# Mutations in a minibinder against a non-specific lipid-transfer protein

The target was a non-specific lipid-transfer protein from Phaffomycetaceae.

Target sequence: MSFKSEPIFKEIATQLTTNTKLTKNLIDKTKSVIVFNLKNKSGSKAWKLDLKNDGKLSEANESDLNNSDLVITMKDLDFKKLVEGKSNSQKLFLGGKLKIKGDVIKAANIETILKSLRPQKAKL

Starting binder sequence: HSREEIIEILEMAVEKLNRVEGEEAQRVGSFMLGFMWMVNPPAARRPARALDKFIAAGGDKGKQRKAVEEMKKIYREEVEKLRQ

Modelled complex:
């Protein structure tokens, strides 16, 4: 079973490398290493968004889960809905579907960070 | 966030705080502080003070409950403002 978030993370990685001004701005404002620990029926897959040092996206390893500023754990499908604007991080958190380890205050802005890194759909 | 979405989130936070205490209540207060700071920074001062009171309680359950009641009051008042 594949992760629905994988194409989304590939788009985010591309945006981080092509829009260096946005990437620098996000580093300046966030100053955090964020790990997304996503789950589906087959298991889990984790992604590291480094908005503290190099502004890069990569697959996270076990060390990253233990040594990052913020770990967000949720279902893969809930992450897809979040990025697509069909859900929001506040409702997911308050409903127990988004779990946070680390900087809880900074986690409130994760939806905004993800939306800024997602390419605009070809509309308008 | 739309006005209606902010109202819904504030109401969900009040309901969650009715059911949780201790570390989980602190996590809700912290998340809501970040949220309120994002959507209306001037409105974040009162929630920040309430969260500081919760933390300063140092495990005193009576003082923690009082801080939670203050958080809920603040969120309800913000809902009333948004409905006007």
């Amino acid at each position: 079973m594949s992760f629905k978030s994988e194409p989304i993370f590939k788009e985010i990685a591309t945006q981080l490398t092509t829009n260096t001004k946005l990437t620098k701005n996000l580093i300046d404002k966030t100053k955090s290493v964020i790990v997304f620990n996503l789950k589906n029926k087959s298991g889990s897959k984790a992604w590291k968004l480094d908005l503290k040092n190099d502004g890069k996206l990569s697959e996270a390893n076990e060390s990253d889960l233990n040594n990052s500023d913020l770990v967000i754990t949720m279902k893969d499908l809930d992450f897809k809905k979040l990025v697509e604007g069909k859900s929001n991080s506040q409702k997911l958190f308050l409903g127990g579907k988004l779990k946070i380890k680390g900087d809880v205050i900074k986690a409130a802005n994760i939806e905004t960070i993800l939306k800024s890194l997602r390419p605009q759909k070809a509309k308008l | 966030h739309s006005r209606e979405e902010i109202i819904e989130i504030l109401e969900m936070a009040v309901e969650k705080l009715n059911r949780v205490e201790g570390e989980e209540a602190q996590r809700v207060g912290s998340f809501m502080l970040g949220f309120m700071w994002m959507v209306n920074p001037p409105a974040a001062r009162r929630p920040a003070r309430a969260l500081d009171k919760f933390i300063a309680a140092g495990g005193d359950k009576g003082k923690q409950r009082k801080a939670v009641e203050e958080m809920k009051k603040i969120y309800r008042e913000e809902v009333e403002k948004l409905r006007q």

All structures and effects on binding were computed, and none was tested by experiment.

## Step 1: E23K/E24A

Predicted binding was improved over the starting design by E23K/E24A, in helix 2 of the binder. Neither position made a lasting contact with the target before or after, so the contacts did not explain the gain. Removing two neighboring negative charges may have benefited the helix or the overall electrostatics. This variant became the baseline.

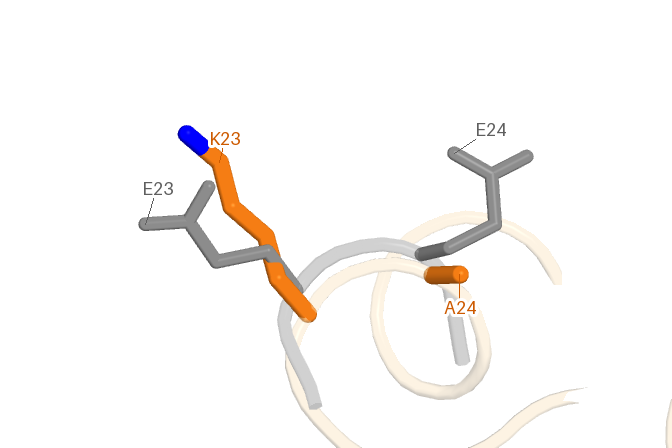
E23K/E24A, with old side chains in gray and new ones in orange; target residues, blue in other close-ups, are too distant to appear. Dashes in these pictures mark polar contacts in a single prediction; some don't hold up in repeat predictions, and the text doesn't count them.

## Step 2: M32L/W37R

The helix 2 mutations M32L/W37R scored below the baseline and were discarded. Binder M32 had grazed target L94, a contact that leucine did not maintain. W37 had made no stable contact, and arginine reached only the edge of target I105. Such marginal changes explained little, and altered packing within the binder may have contributed.

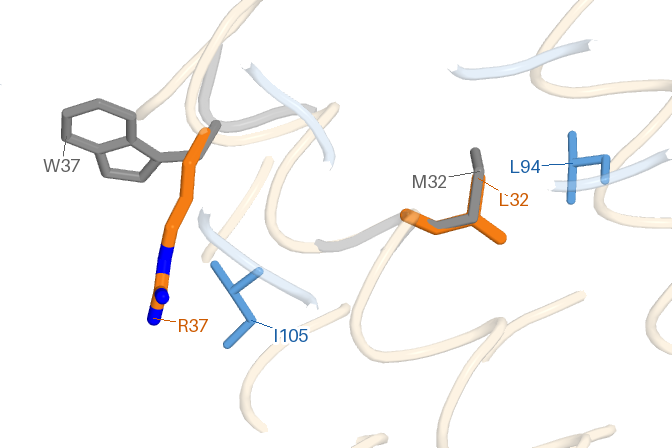
M32L/W37R with target L94 and I105.

## Step 3: K16I/R27M/S30D

Combining K16I in helix 1 with R27M/S30D in helix 2 lowered predicted affinity. Isoleucine sat more fully against target L94 than lysine had, but binder A13 lost its contact with that residue. R27M exchanged a hydrogen bond to the backbone of target I100 for packing against target F93, I100 and V104. Aspartate at binder position 30 lay against target V104, as serine had, and also met I105. A charge beside these nonpolar side chains may have been costly, although its effect was not isolated. The baseline was retained.

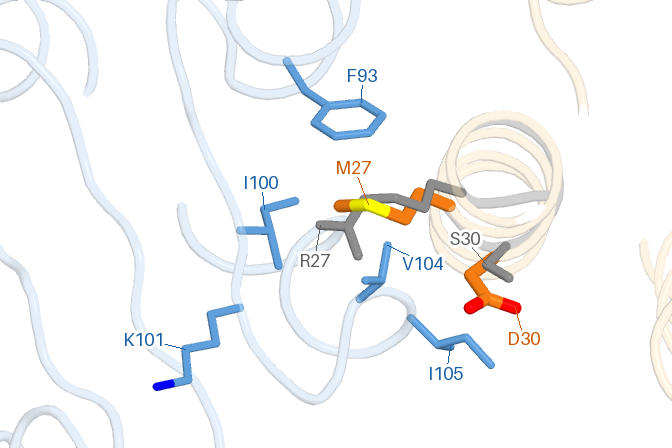
R27M/S30D with target F93, I100, K101, V104 and I105.

## Step 4: H1M/R27M/G34A

With H1M at the N-terminus and R27M/G34A in helix 2, predicted binding was stronger. The hydrogen bond from binder H1 to target Q90 gave way to a glancing contact. M27 again lacked arginine's backbone hydrogen bond and rested against target F93 and V104. Where G34 had only skimmed target I105, A108 and N109, alanine settled against I105. Elsewhere, binder E5 gained a salt bridge to target K91, and binder M38 lost its packing against target N109.

Alanine plausibly supplied a small nonpolar contact while steadying the helix, but credit could not be given to one mutation. All three were carried forward.

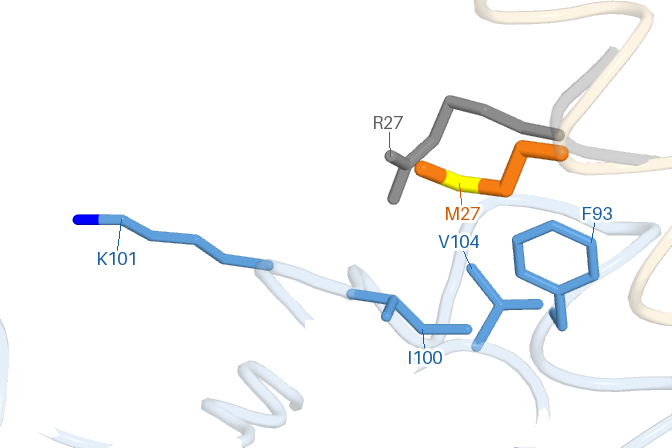
R27M with target F93, I100, K101 and V104.

## Step 5: M1H/M27R

The double reversion M1H/M27R reduced predicted binding and was not kept. Binder R27 recovered its hydrogen bond to the backbone of target I100 and stayed against V104, but left F93. Histidine, like methionine, only brushed target Q90, and the salt bridge from binder E5 to target K91 disappeared. Because A34 remained in place, the two methionines appeared useful as a pair, though their separate shares were unresolved.

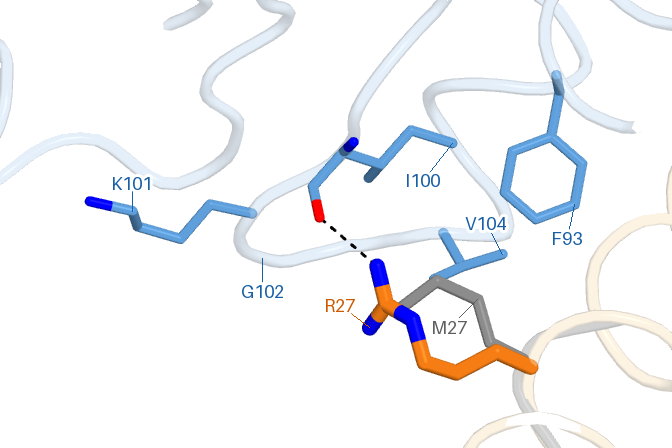
M27R with target F93, I100, K101, G102 and V104.

## Step 6: K16G/R19M/M32R

K16G/R19M in helix 1, together with M32R in helix 2, scored far below the baseline and was rejected. All three original side chains had bordered target L94, K16 closely and the others lightly. The variant could not be placed reliably on the target, so its contacts were unknown. Glycine may have removed packing and loosened helix 1, while R32 may have put a charge in nonpolar surroundings.

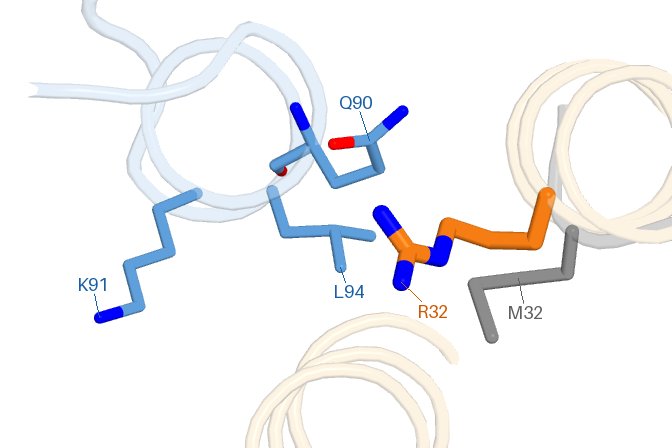
M32R, with the variant superimposed on the baseline pose, beside target Q90, K91 and L94.

## Step 7: I9H/M32V/F35Q

Predicted affinity was much lower for I9H/M32V/F35Q, and the baseline stood. Binder I9, in helix 1, had lain against target Q90 and K91. In helix 2, F35 had also met target Q90, and M32 had grazed target L94. No dependable binding arrangement emerged for the variant. Replacing two hydrophobic side chains with polar ones may have undone the packing around target Q90, whose side chain offers methylene groups as well as an amide.

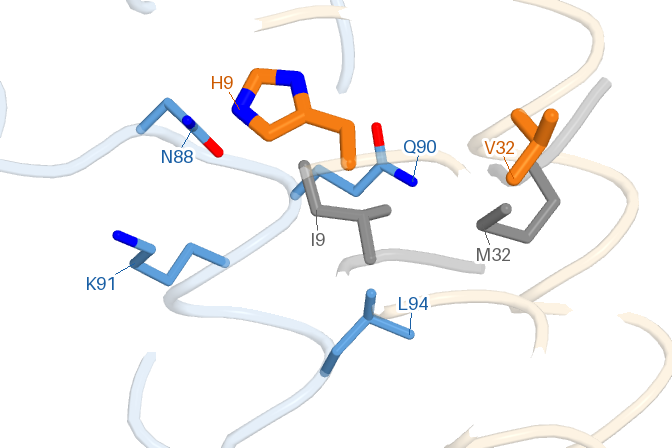
I9H/M32V with target N88, Q90, K91 and L94.

## Step 8: E8D/A13F/F35Q

E8D/A13F in helix 1, with F35Q in helix 2, greatly reduced predicted binding. In the baseline, E8 had formed a salt bridge with target K91, A13 had fitted against target L94, and F35 had contacted target Q90. The variant's position on the target was uncertain. Aspartate might have been too short, phenylalanine too bulky for an alanine site, or glutamine too polar. None was adopted.

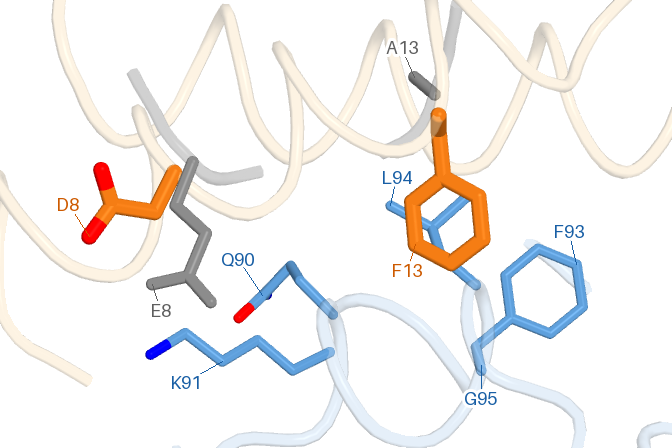
E8D/A13F, with the variant superimposed on the baseline pose, near target Q90, K91, F93, L94 and G95.

## Step 9: A34K/K53L

Predicted binding was weaker with A34K in helix 2 and K53L in helix 3, so both were dropped. K34 contacted target A108 in place of I105, and binder M27 gained a contact with target I100. Binder position 53 had no persistent target contact in either form. The likelier cause was therefore the exchange of a compact methyl group for a long, charged chain on a nonpolar surface.

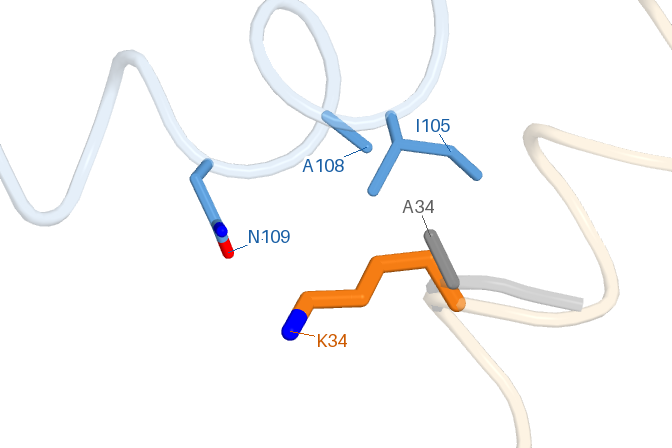
A34K with target I105, A108 and N109.

## Step 10: M12R/S30F

The pair M12R/S30F, in helices 1 and 2 respectively, scored far below the baseline and was set aside. Binder M12 had spanned target K91 and L94, whereas arginine kept only L94 and may have been repelled by the lysine. F30 added target I105 to serine's contact with V104. Either this extra packing failed to offset M12R, or the aromatic ring was itself a poor fit.

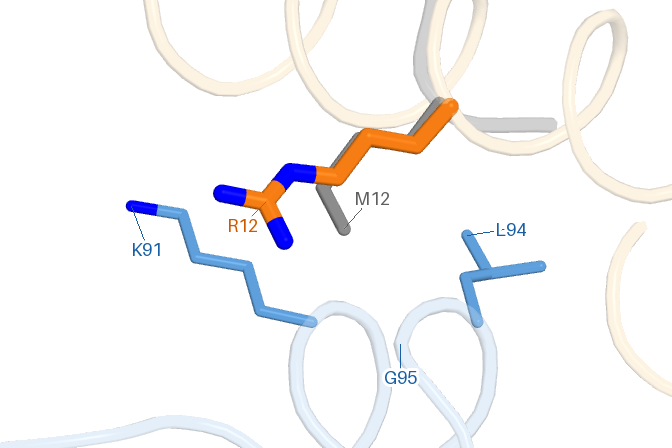
M12R with target K91, L94 and G95.

## Step 11: F31I/F35H/M38Y

Three helix 2 mutations, F31I/F35H/M38Y, made predicted binding much weaker. Binder F31 had nestled among target Q90, F93, I100, V104 and A108, and isoleucine retained all but Q90. H35 still met target Q90, though with a smaller, more polar ring. Y38 lost methionine's faint contacts with target Q90 and N109, while binder M27 gained target I100. Poorer coverage of Q90 was a plausible common cause. The baseline was unchanged.

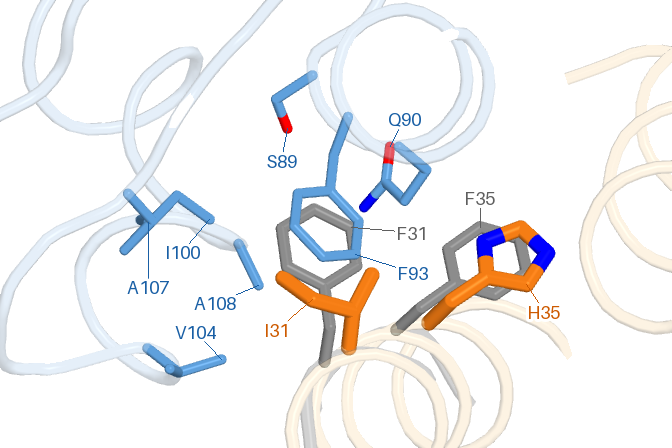
F31I/F35H with target residues including Q90, F93, I100, V104 and A108.

## Step 12: I9L/A34L

Predicted affinity fell sharply with I9L in helix 1 and A34L in helix 2, and neither was retained. I9 had contacted target Q90 and K91, and A34 had contacted target I105, but the variant gave no trustworthy model of the complex. Both positions remained hydrophobic, which suggested a problem of shape: different branching at position 9, extra bulk at position 34, or both.

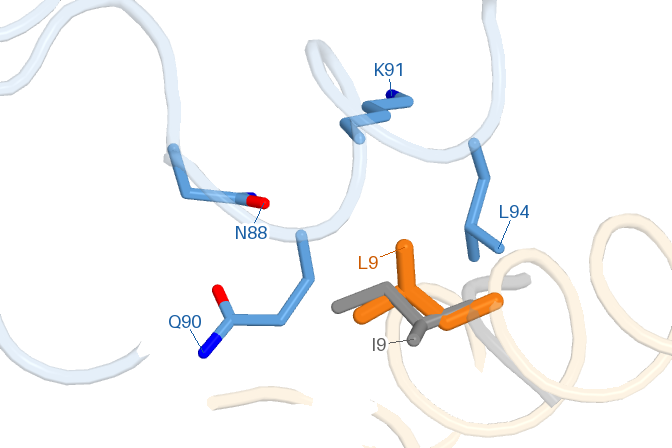
I9L with target N88, Q90, K91 and L94.

## Step 13: E8K/K16L

In helix 1, E8K/K16L greatly reduced predicted binding and was rejected. Binder E8 had lain alongside target K91 and formed a salt bridge with it, whereas K8 made no stable target contact. L16 preserved the contact with target L94, and binder M27 gained one with target I100. The charge reversal was the more probable cause, since it removed an attraction and could introduce repulsion, but it was not tested alone.

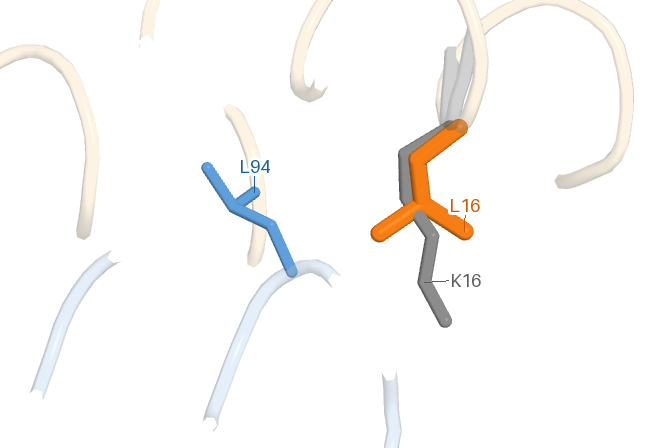
K16L with target L94.

## Step 14: A24N/M27E/S30L

In helix 2, A24N/M27E/S30L gave higher predicted affinity and became the baseline. Leucine extended binder position 30 from target V104 onto I105, a reasonable match for two aliphatic side chains. E27 kept methionine's contacts with target F93 and V104, presumably through its methylene groups. Position 24 still made no lasting contact. The gain came despite the loss of the salt bridge between binder E5 and target K91. L30 offered the clearest structural explanation, although the three mutations were not separated.

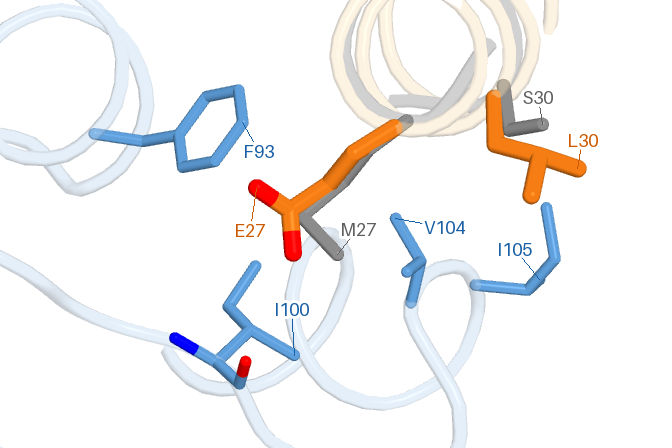
M27E/S30L with target F93, I100, V104 and I105.

## Step 15: E27R/P41I/P47Y

Predicted binding was essentially unchanged by E27R in helix 2 with P41I/P47Y in helix 3, so the baseline was kept. R27 hydrogen-bonded to the backbone of target I100 and retained V104, but gave up F93. Binder V28 and A34 also lost their packing against target F93 and I105, respectively. Neither helix 3 position engaged the target before or after. The hydrogen bond, or replacement of the prolines, may have balanced the lost packing.

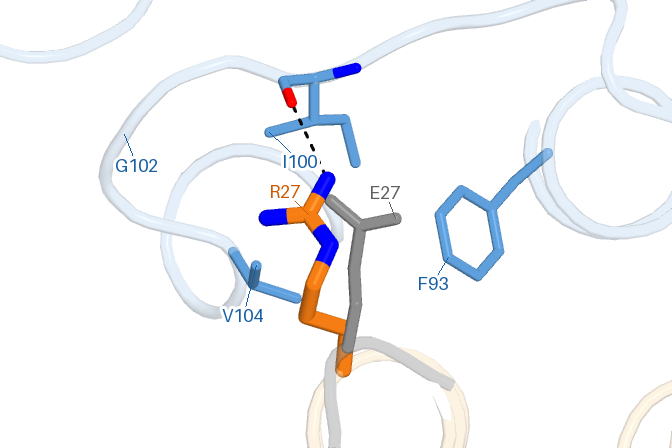
E27R with target F93, I100, G102 and V104.

## Step 16: E27R/L30S

Restoring two starting residues through E27R/L30S weakened predicted binding, and the variant was discarded. R27 lay against target I100 and V104 and formed its backbone hydrogen bond, while target F93 lost its contacts with binder positions 27 and 28. Serine only skimmed target V104 and I105, which leucine had covered. Since E27R had been tolerated in step 15, losing leucine seemed the likelier cause, though the proline mutations there could have masked a cost.

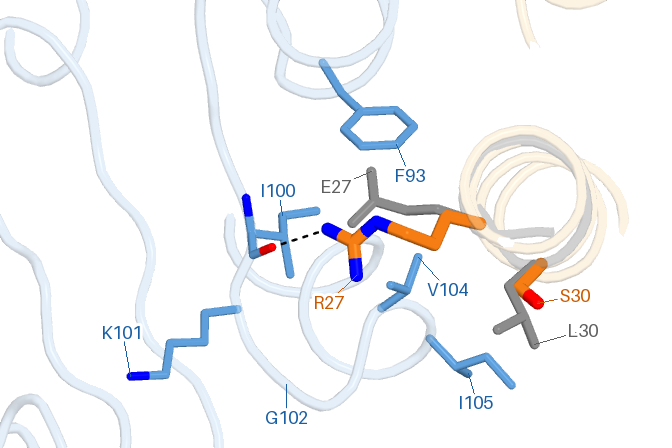
E27R/L30S with target residues including F93, I100, V104 and I105.

## Step 17: N24E/L30S/A34G

The helix 2 reversions N24E/L30S/A34G scored below the baseline and were not carried forward. S30 held target V104 but lost I105, and G34 only brushed target I105 and A108. Binder V28 also lost its packing against target F93, while position 24 stayed outside the interface. The result was consistent with a benefit from covering target I105, though serine and glycine also favor helices less than the residues they replaced.

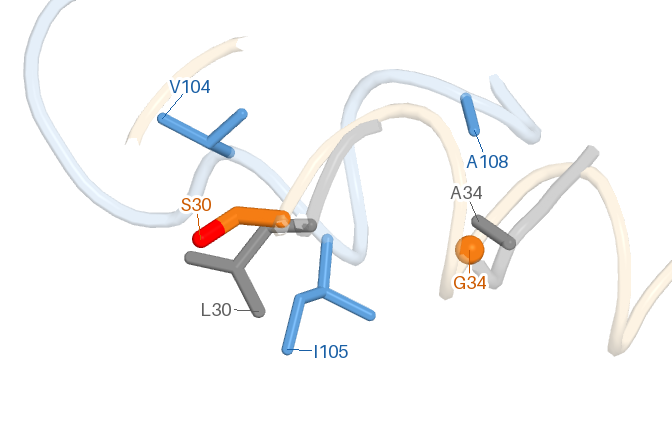
L30S/A34G with target V104, I105 and A108.

## Step 18: M1H/E27R/M32L

M1H at the N-terminus, with E27R/M32L in helix 2, gave much lower predicted affinity and was rejected. H1 grazed target Q90, as methionine had, and also N88. R27 again traded target F93 for the hydrogen bond to I100, and L32 sat more closely against target L94 than methionine had. These contacts did not account for so large a loss, although M1H and M32L had each appeared in an earlier variant with reduced predicted binding.

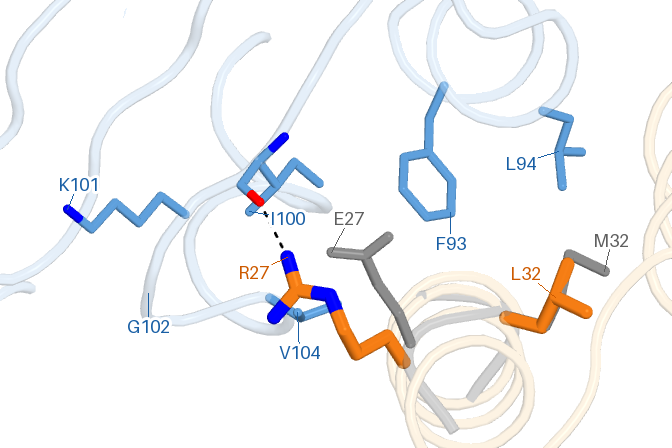
E27R/M32L with target residues including F93, L94, I100 and V104.

## The final design and what the predictions favored

The best design arose in step 14 and carried H1M/E23K/E24N/R27E/S30L/G34A relative to the start. Its predicted binding was far stronger than that of the starting design, and its interface was modeled with confidence.

Final binder sequence: MSREEIIEILEMAVEKLNRVEGKNAQEVGLFMLAFMWMVNPPAARRPARALDKFIAAGGDKGKQRKAVEEMKKIYREEVEKLRQ

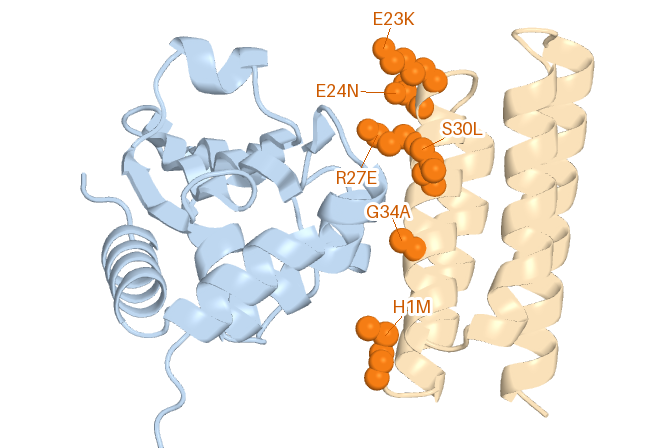
The final complex, with the target in pale blue, the binder in pale orange and side chains that differ from the start as orange spheres.

The predictions favored a largely nonpolar face across two helices, with an acidic partner for target K91. On binder helix 1, E8 supplied that salt bridge, I9 met target Q90, and M12 spanned target K91 and L94. The small A13 and the long side chain of K16 completed the packing around target L94.

On helix 2, the favored design kept aromatic residues at positions 31 and 35, with F31 set among target S89, Q90, F93, I100, V104 and A108, and F35 against Q90. Leucine at position 30 and alanine at position 34 covered the target's V104 and I105 patch, while binder V28 and E27 contacted target F93. Position 27 was comparatively tolerant: methionine and glutamate both appeared in improved designs, and arginine's backbone hydrogen bond brought no evident advantage.

Because mutations were always combined, the liabilities remained inferences. The predictions argued against positive charge at binder positions 8 and 12 near target K91, polar replacements at 9 and 35, a smaller side chain at 31, serine or aspartate at 30, and bulk at 13 or 34. Every variant that replaced M32 also scored below its baseline, despite that residue's marginal contact. Overall, the predictions favored preserving the fit around target Q90, K91 and L94 while extending modestly sized nonpolar side chains over V104 and I105.